# Fitting a minibinder to molybdopterin converting factor

The binder covers a patch of molybdopterin converting factor where strands present nonpolar side chains, bordered by charged residues, short helices, loops and a glycine-rich tail. Helices 2 and 4 of the 79-residue minibinder face this surface. All structures and binding effects described here are computed, so however reasonable they look, they remain predictions.

Target sequence: MVKVKLFATLIGFTGKRAMEINGVKTVRELLDKMDELFPGFKKEIEKGFMILVNGRNIEHLQGPETPLKEDDTVSVFPPAGGG

Starting binder: HETPYARFARLLKENPADSDEYASAFISAVREAERRGDEELLDRLANLVNNYSESEDFREGAEILIKAARREIAERRRQ

Modelled complex:
């Protein structure tokens, strides 16, 4: 199972600070599952979300195809103010 | 023209308990510090959070982001 932590406006959008997600093997699969559970989730983060796996931003890993393992922690932050 | 740091500092001090007011500015400032390799800016951001934020959820997230930015700066210097 993967632990998901949500921050800032994402807490209000989902009503949760944290949750556990099963059956996902990549960050992409995790995001698909989150969008199923919380319709509009992908739209909320589309404009430049920041996702960290075990404290490392996925842009420095394999992006959406970054593999997830049992007990990994994924932290999701809303987009930075980009303009 | 207000920098992301100055904007974060102002919004934080005006709204210490309402992290939705300052989180975006904080994230922008951390990304700028990481991009420039500016560890002093990261130190100043951490001090502002520790001294003024009244949001436990935000403080947790801020620690994660700052630690990640410090790690990325260190990794770049090893190349």
């Amino acid at each position: 199972m993967v632990k998901v932590k949500l921050f800032a406006t994402l807490i209000g959008f989902t009503g949760k600070r944290a949750m556990e997600i099963n059956g996902v093997k990549t960050v992409r699969e995790l995001l698909d599952k989150m969008d199923e559970l919380f319709p509009g989730f992908k739209k909320e983060i589309e404009k430049g979300f920041m996702i960290l796996v075990n404290g490392r931003n996925i842009e420095h890993l394999q992006g959406p195809e970054t593999p997830l393992k049992e007990d990994d922690t994924v932290s999701v932050f809303p987009p930075a103010g980009g303009g | 023209h207000e920098t992301p740091y100055a904007r974060f500092a102002r919004l934080l001090k005006e709204n210490p308990a309402d992290s939705d007011e300052y989180a975006s500015a904080f994230i922008s400032a951390v990304r700028e510090a990481e991009r420039r390799g500016d560890e002093e800016l990261l130190d100043r951001l951490a001090n502002l959070v520790n001294n003024y934020s009244e949001s436990e959820d935000f403080r947790e997230g801020a620690e994660i982001l700052i630690k990640a930015a410090r790690r990325e700066i260190a990794e770049r210097r090893r190349q």

Each design alters the parent, the best binder so far, and is compared with it.

## 1. L65Y

L65Y, in helix 4, is expected to reduce affinity. The binder's Leu65 rests on the target's Leu52 and Phe77. Tyrosine keeps both contacts and reaches Met50, but the binder's Glu60 and Ile64 lose contact with target Phe7. The larger ring may gain local contact at the expense of the helix's overall fit.

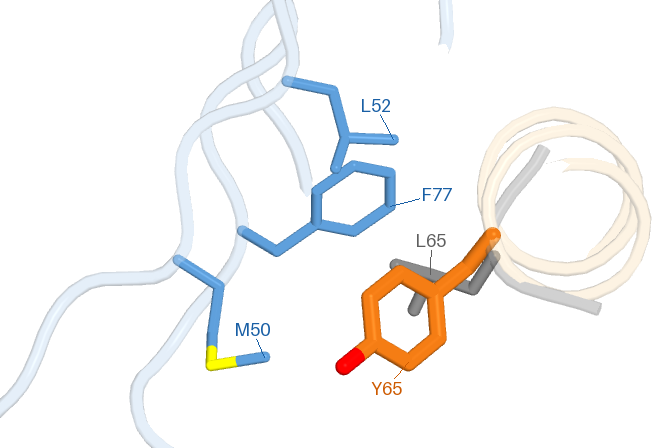
L65Y beside target Met50, Leu52 and Phe77, with the old side chain gray, the new one orange and target residues blue. Each close-up shows one of several predicted models, with close polar atoms joined by dashes; the text follows the consensus of the predictions, so the two can differ.

## 2. I27V and L65Y

The predicted effect of combining I27V with L65Y is strongly negative. In the parent, Ile27 of helix 2 lies against the target's Pro78 and Ala80, while Leu65 covers Leu52 and Phe77. The altered binder cannot be placed with confidence, so no contacts are available to explain the result.

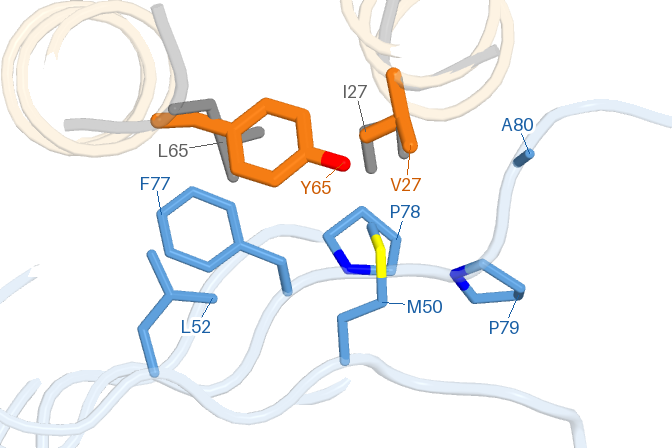
I27V and L65Y with target Met50, Leu52, Phe77, Pro78 and Ala80.

## 3. A23M and E75I

Together, A23M and E75I are expected to enhance affinity. In helix 2, Ala23 only grazes the target's Ala8, whereas methionine settles against Ala8 and Pro78. In helix 4, Glu75 has no lasting partner and isoleucine just brushes target Arg56. The binder's Leu65 loses target Leu52. A flexible, nonpolar methionine plausibly fills spare room, although the two changes are not separated here. Both enter the parent.

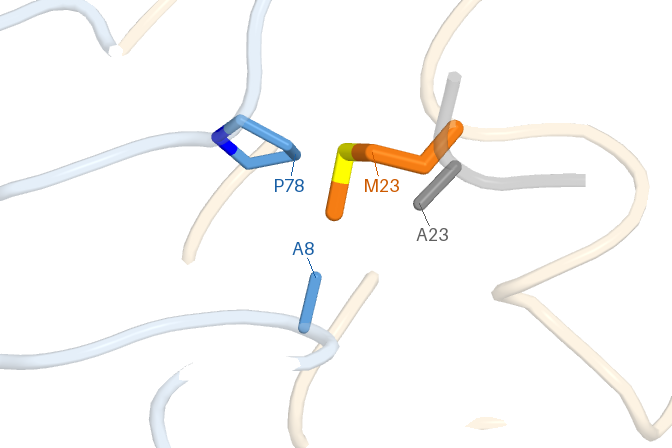
A23M with target Ala8 and Pro78.

## 4. R31K

R31K is expected to leave affinity about unchanged. Arg31, in helix 2, forms a salt bridge with the target's Glu59. The shorter lysine keeps the charge but loses the bridge, and only skims target Met50 and Ala80. That ion pair therefore seems dispensable. The parent keeps arginine.

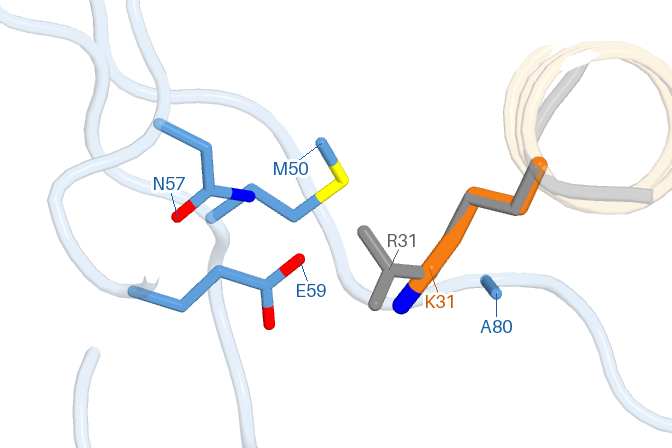
R31K with target Met50, Asn57, Glu59 and Ala80.

## 5. E72N

A sharp drop in affinity is predicted for E72N. Glu72, in helix 4, pairs with the target's Arg56 and leans on His60, while the shorter, neutral asparagine holds neither. Elsewhere, binder Glu34 loses its hydrogen bond to His60, and target Phe7 gains the binder's Met23 but loses Glu60. Both reach and negative charge probably matter at position 72.

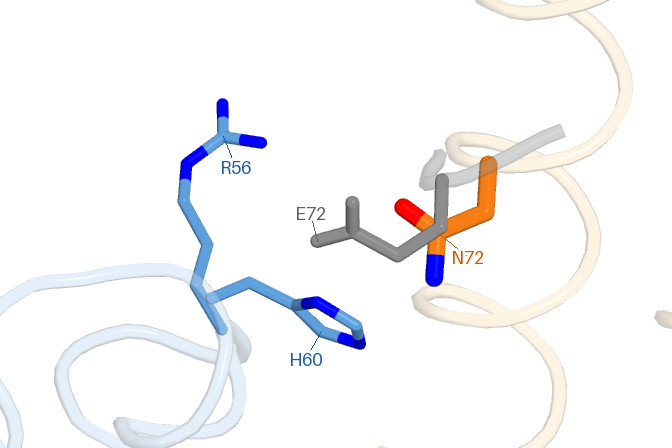
E72N with target Arg56 and His60.

## 6. L65Y and A68S

L65Y with A68S is expected to reduce affinity greatly. Tyr65 extends from the target's Phe77 onto Met50 and Leu52. One turn along helix 4, Ala68 lightly touches target Leu52 and Gly55, and serine hydrogen-bonds to the Gly55 backbone. However, the binder's Ser24, Ile27 and Glu60 lose their contacts with target Pro79, Pro78 and Phe7, respectively. Tyrosine is the likelier cause, given design 1.

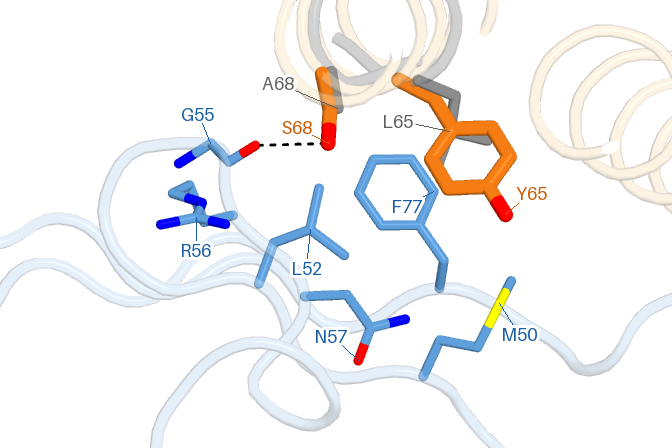
L65Y and A68S with target Met50, Leu52, Gly55 and Phe77.

## 7. R71S

For R71S, the predicted effect is neutral. Arg71, in helix 4, hydrogen-bonds to the backbone of target Asn54 and lies against the similarly charged Arg56. Serine gives up both contacts, and binder Asp57 loses target Ile11. Relief from repulsion may offset these losses. Arg71 stays in the parent.

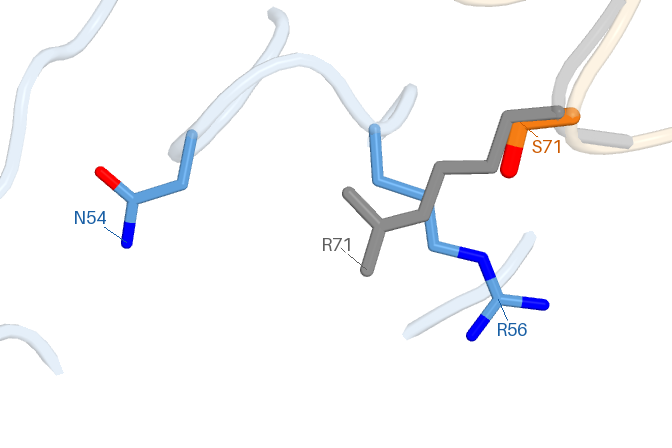
R71S with target Asn54 and Arg56.

## 8. S28K and L65Y

Pairing S28K with L65Y has a large negative predicted effect. Ser28, in helix 2, hydrogen-bonds to the backbone of target Gly81; lysine instead rests on Ala80. Tyr65 adds target Met50 to its Phe77 contact. Meanwhile, binder Ser24 loses hydrogen bonds to target Pro79 and Gly81, and binder Glu34 loses its bond to His60. Helix 2 appears to loosen, though either change could be responsible.

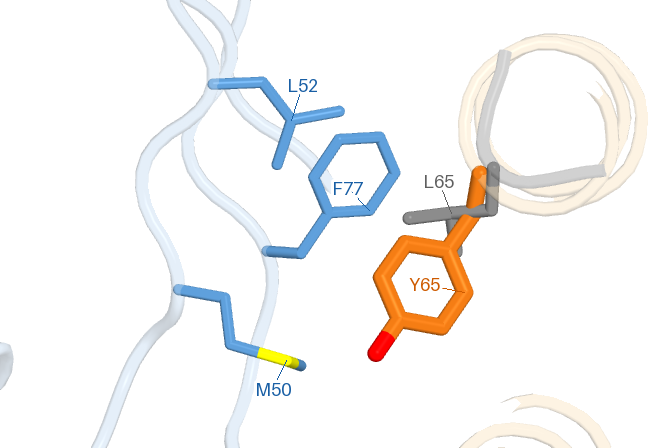
L65Y with target Met50, Leu52 and Phe77.

## 9. S28V and A68D

S28V and A68D together are expected to reduce affinity. Valine has no hydroxyl to bond with target Gly81 and scarcely reaches Ala80. Asp68 makes firmer contact than alanine, meeting target Leu52 and hydrogen-bonding to the Asn57 backbone. The binder's Asp20 gains target Thr9 and Met23 gains Phe77, but Ser24 loses Gly81 and Ile27 loses Pro78. A weaker hold on the tail, or a charge beside nonpolar Leu52, could explain the decline.

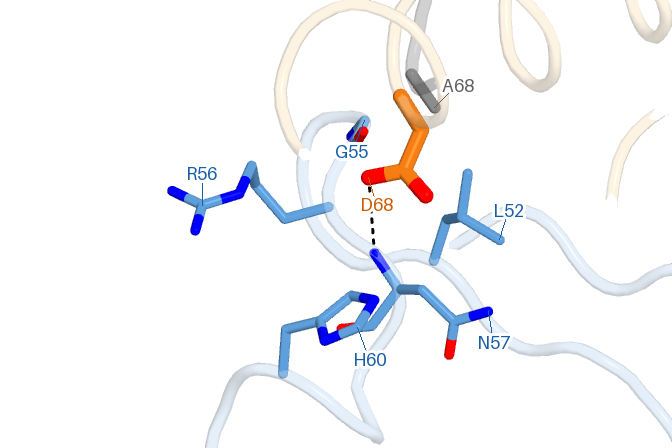
A68D with target Leu52, Gly55, Arg56 and Asn57.

## 10. I27V and A68S

The predicted effect of I27V with A68S is positive. The smaller Val27 keeps the target's Ala80 while releasing Pro78. Ser68 replaces alanine's faint contacts with a hydrogen bond to the target's Gly55 backbone, and binder Asp20 gains one to the Thr9 backbone. Serine may suit this loop by offering a hydrogen bond with little bulk, but neither change is tested alone. Both are carried forward.

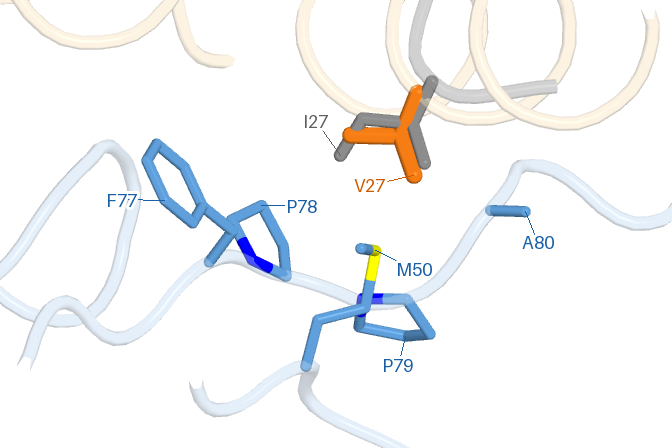
I27V with target Phe77, Pro78, Pro79 and Ala80.

## 11. S28K and L65Y

On the updated parent, S28K with L65Y is expected to reduce affinity severely. Lys28 forfeits serine's bond to target Gly81 and hardly touches Ala80, while Tyr65 trades target Phe77 for Met50. The binder's Ser24 switches its hydrogen bond from target Pro79 to Ala80, and Arg71 gains one to Asn54, but Asp20 loses Thr9 and Met23 loses Ala8. As in design 8, the pair seems to unsettle helix 2.

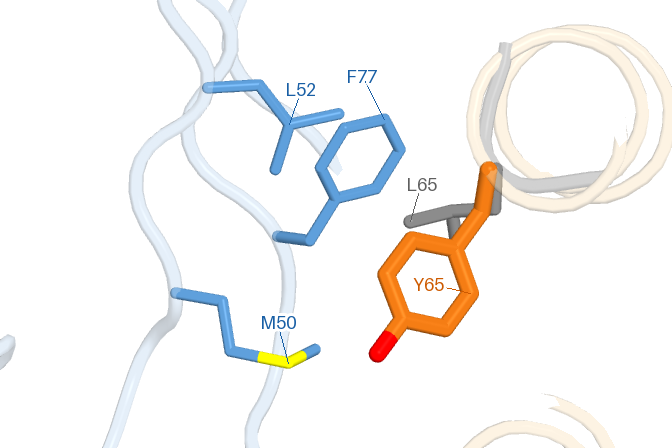
L65Y with target Met50, Leu52 and Phe77.

## 12. Y22N

Y22N is expected to enhance affinity. Neither tyrosine nor asparagine at this helix 2 position makes a lasting contact with the target. Binder Arg71, on the other helix, gains a hydrogen bond to the target's Asn54 backbone, but the contacts offer no direct explanation. Asn22 joins the parent.

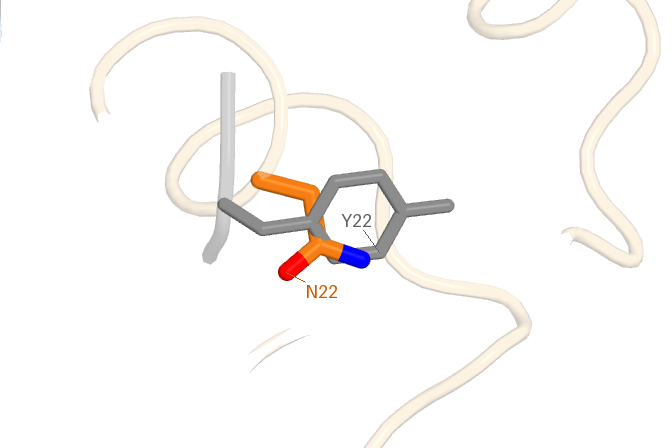
Y22N, with no target residue near enough to be drawn.

## 13. D57Y

With D57Y, the predicted effect is negative. Asp57, in helix 4, touches the target's Ile11 and forms a salt bridge with Arg17. Tyrosine still touches both, adds Phe7 and hydrogen-bonds to the target backbone from Leu6 to Ala8. Yet the salt bridge disappears, as do binder Asp20's bond to Thr9 and binder Glu60's contact with Phe7. The new contacts apparently cannot repay the lost charge and disturbed neighbours.

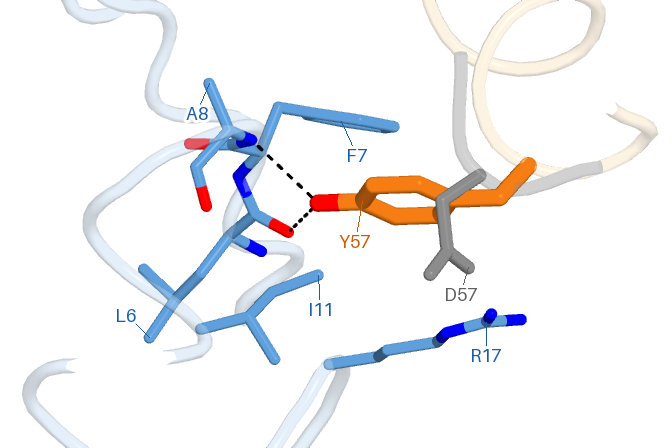
D57Y with target Leu6, Phe7, Ala8, Ile11 and Arg17.

## 14. S28R and E60D

Little change in affinity is expected from S28R with E60D. Arg28 exchanges serine's hydrogen bond for contact along the target's Ala80, Gly81 and Gly82. In helix 4, Glu60 bridges to target Lys5 and lies on Phe7; the shorter aspartate loses the bridge and only grazes the ring. Binder Asp57 also packs less closely against target Arg17. Gains and losses may cancel, and neither change is kept.

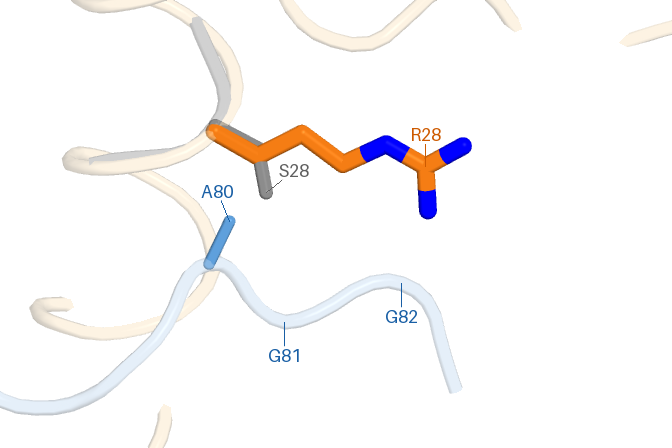
S28R with target Ala80, Gly81 and Gly82.

## 15. M23A and V27L

M23A with V27L is expected to reduce affinity substantially. Met23 spans the target's Phe7, Ala8, Phe77 and Pro78, of which alanine retains only Pro78. Leu27 reaches beyond target Ala80 to Met50 and Pro79. The binder's Asp20 and Asp57 lose packing against target Ala8 and Arg17, respectively. A gap left by methionine would agree with design 3, although the longer leucine may also contribute.

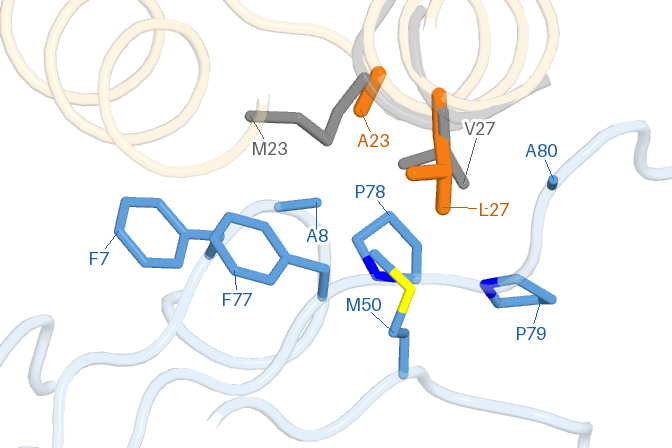
M23A and V27L with target Phe7, Ala8, Met50, Phe77, Pro78 and Ala80.

## 16. E72R

The charge reversal E72R has a negative predicted effect. Arginine still lies against the target's His60 but cannot form glutamate's salt bridge with Arg56, and binder Glu34 loses its bond to His60. The penalty is smaller than for asparagine in design 5, perhaps because a long side chain preserves some packing.

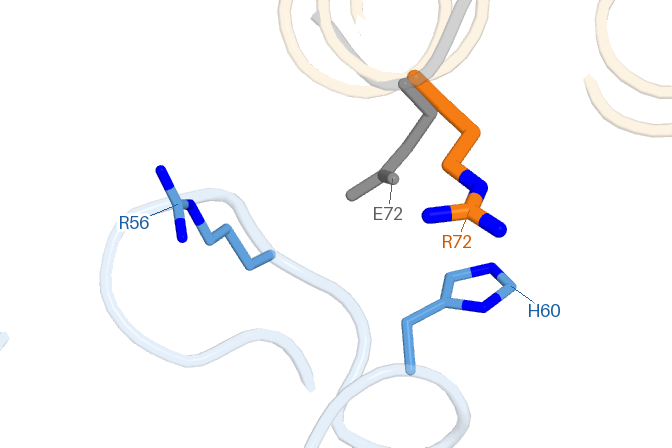
E72R with target Arg56 and His60.

## What the predictions favor

Design 12 is the best overall, carrying Y22N, A23M, I27V, A68S and E75I. Its interface is modelled with confidence, and its predicted affinity is far better than that of the starting binder.

Final sequence: HETPYARFARLLKENPADSDENMSAFVSAVREAERRGDEELLDRLANLVNNYSESEDFREGAEILIKSARREIAIRRRQ

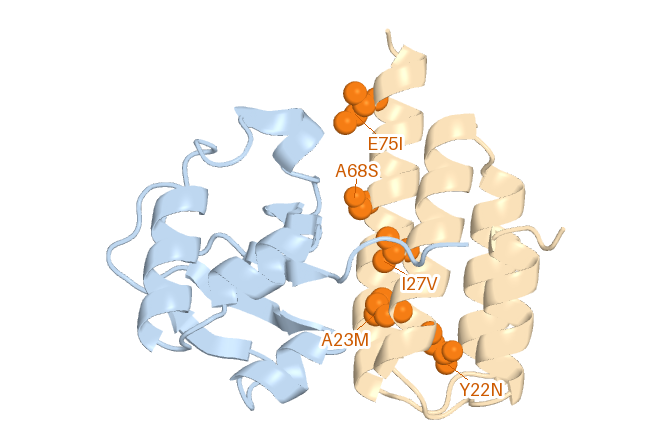
The final complex, with the target pale blue, the binder pale orange and side chains that differ from the start as orange spheres.

The predictions favor a nonpolar centre in which the binder's Met23, Ile64 and Leu65 cover the target's Phe7 and Phe77, with a compact Val27 against Ala80. Around it, the binder's Asp20, Ser24, Ser28 and Ser68 hydrogen-bond to exposed target backbone at Thr9, Gly81 and Gly55. At the edges, acidic side chains are preferred at binder positions 57 and 72, facing target Arg17 and Arg56. The binder's two interface arginines, at 31 and 71, appear more replaceable, and Asn22 is favored for reasons the contacts leave open.

The main things to avoid in the binder are tyrosine at 65, which fares worse in every combination tried, and removal of the acid at 57 or 72. Shrinking Met23 and placing lysine or valine at 28 are also suspect, though each is seen only alongside another change. On this surface, extra contacts from a bulky side chain tend not to help when they cost existing contacts elsewhere.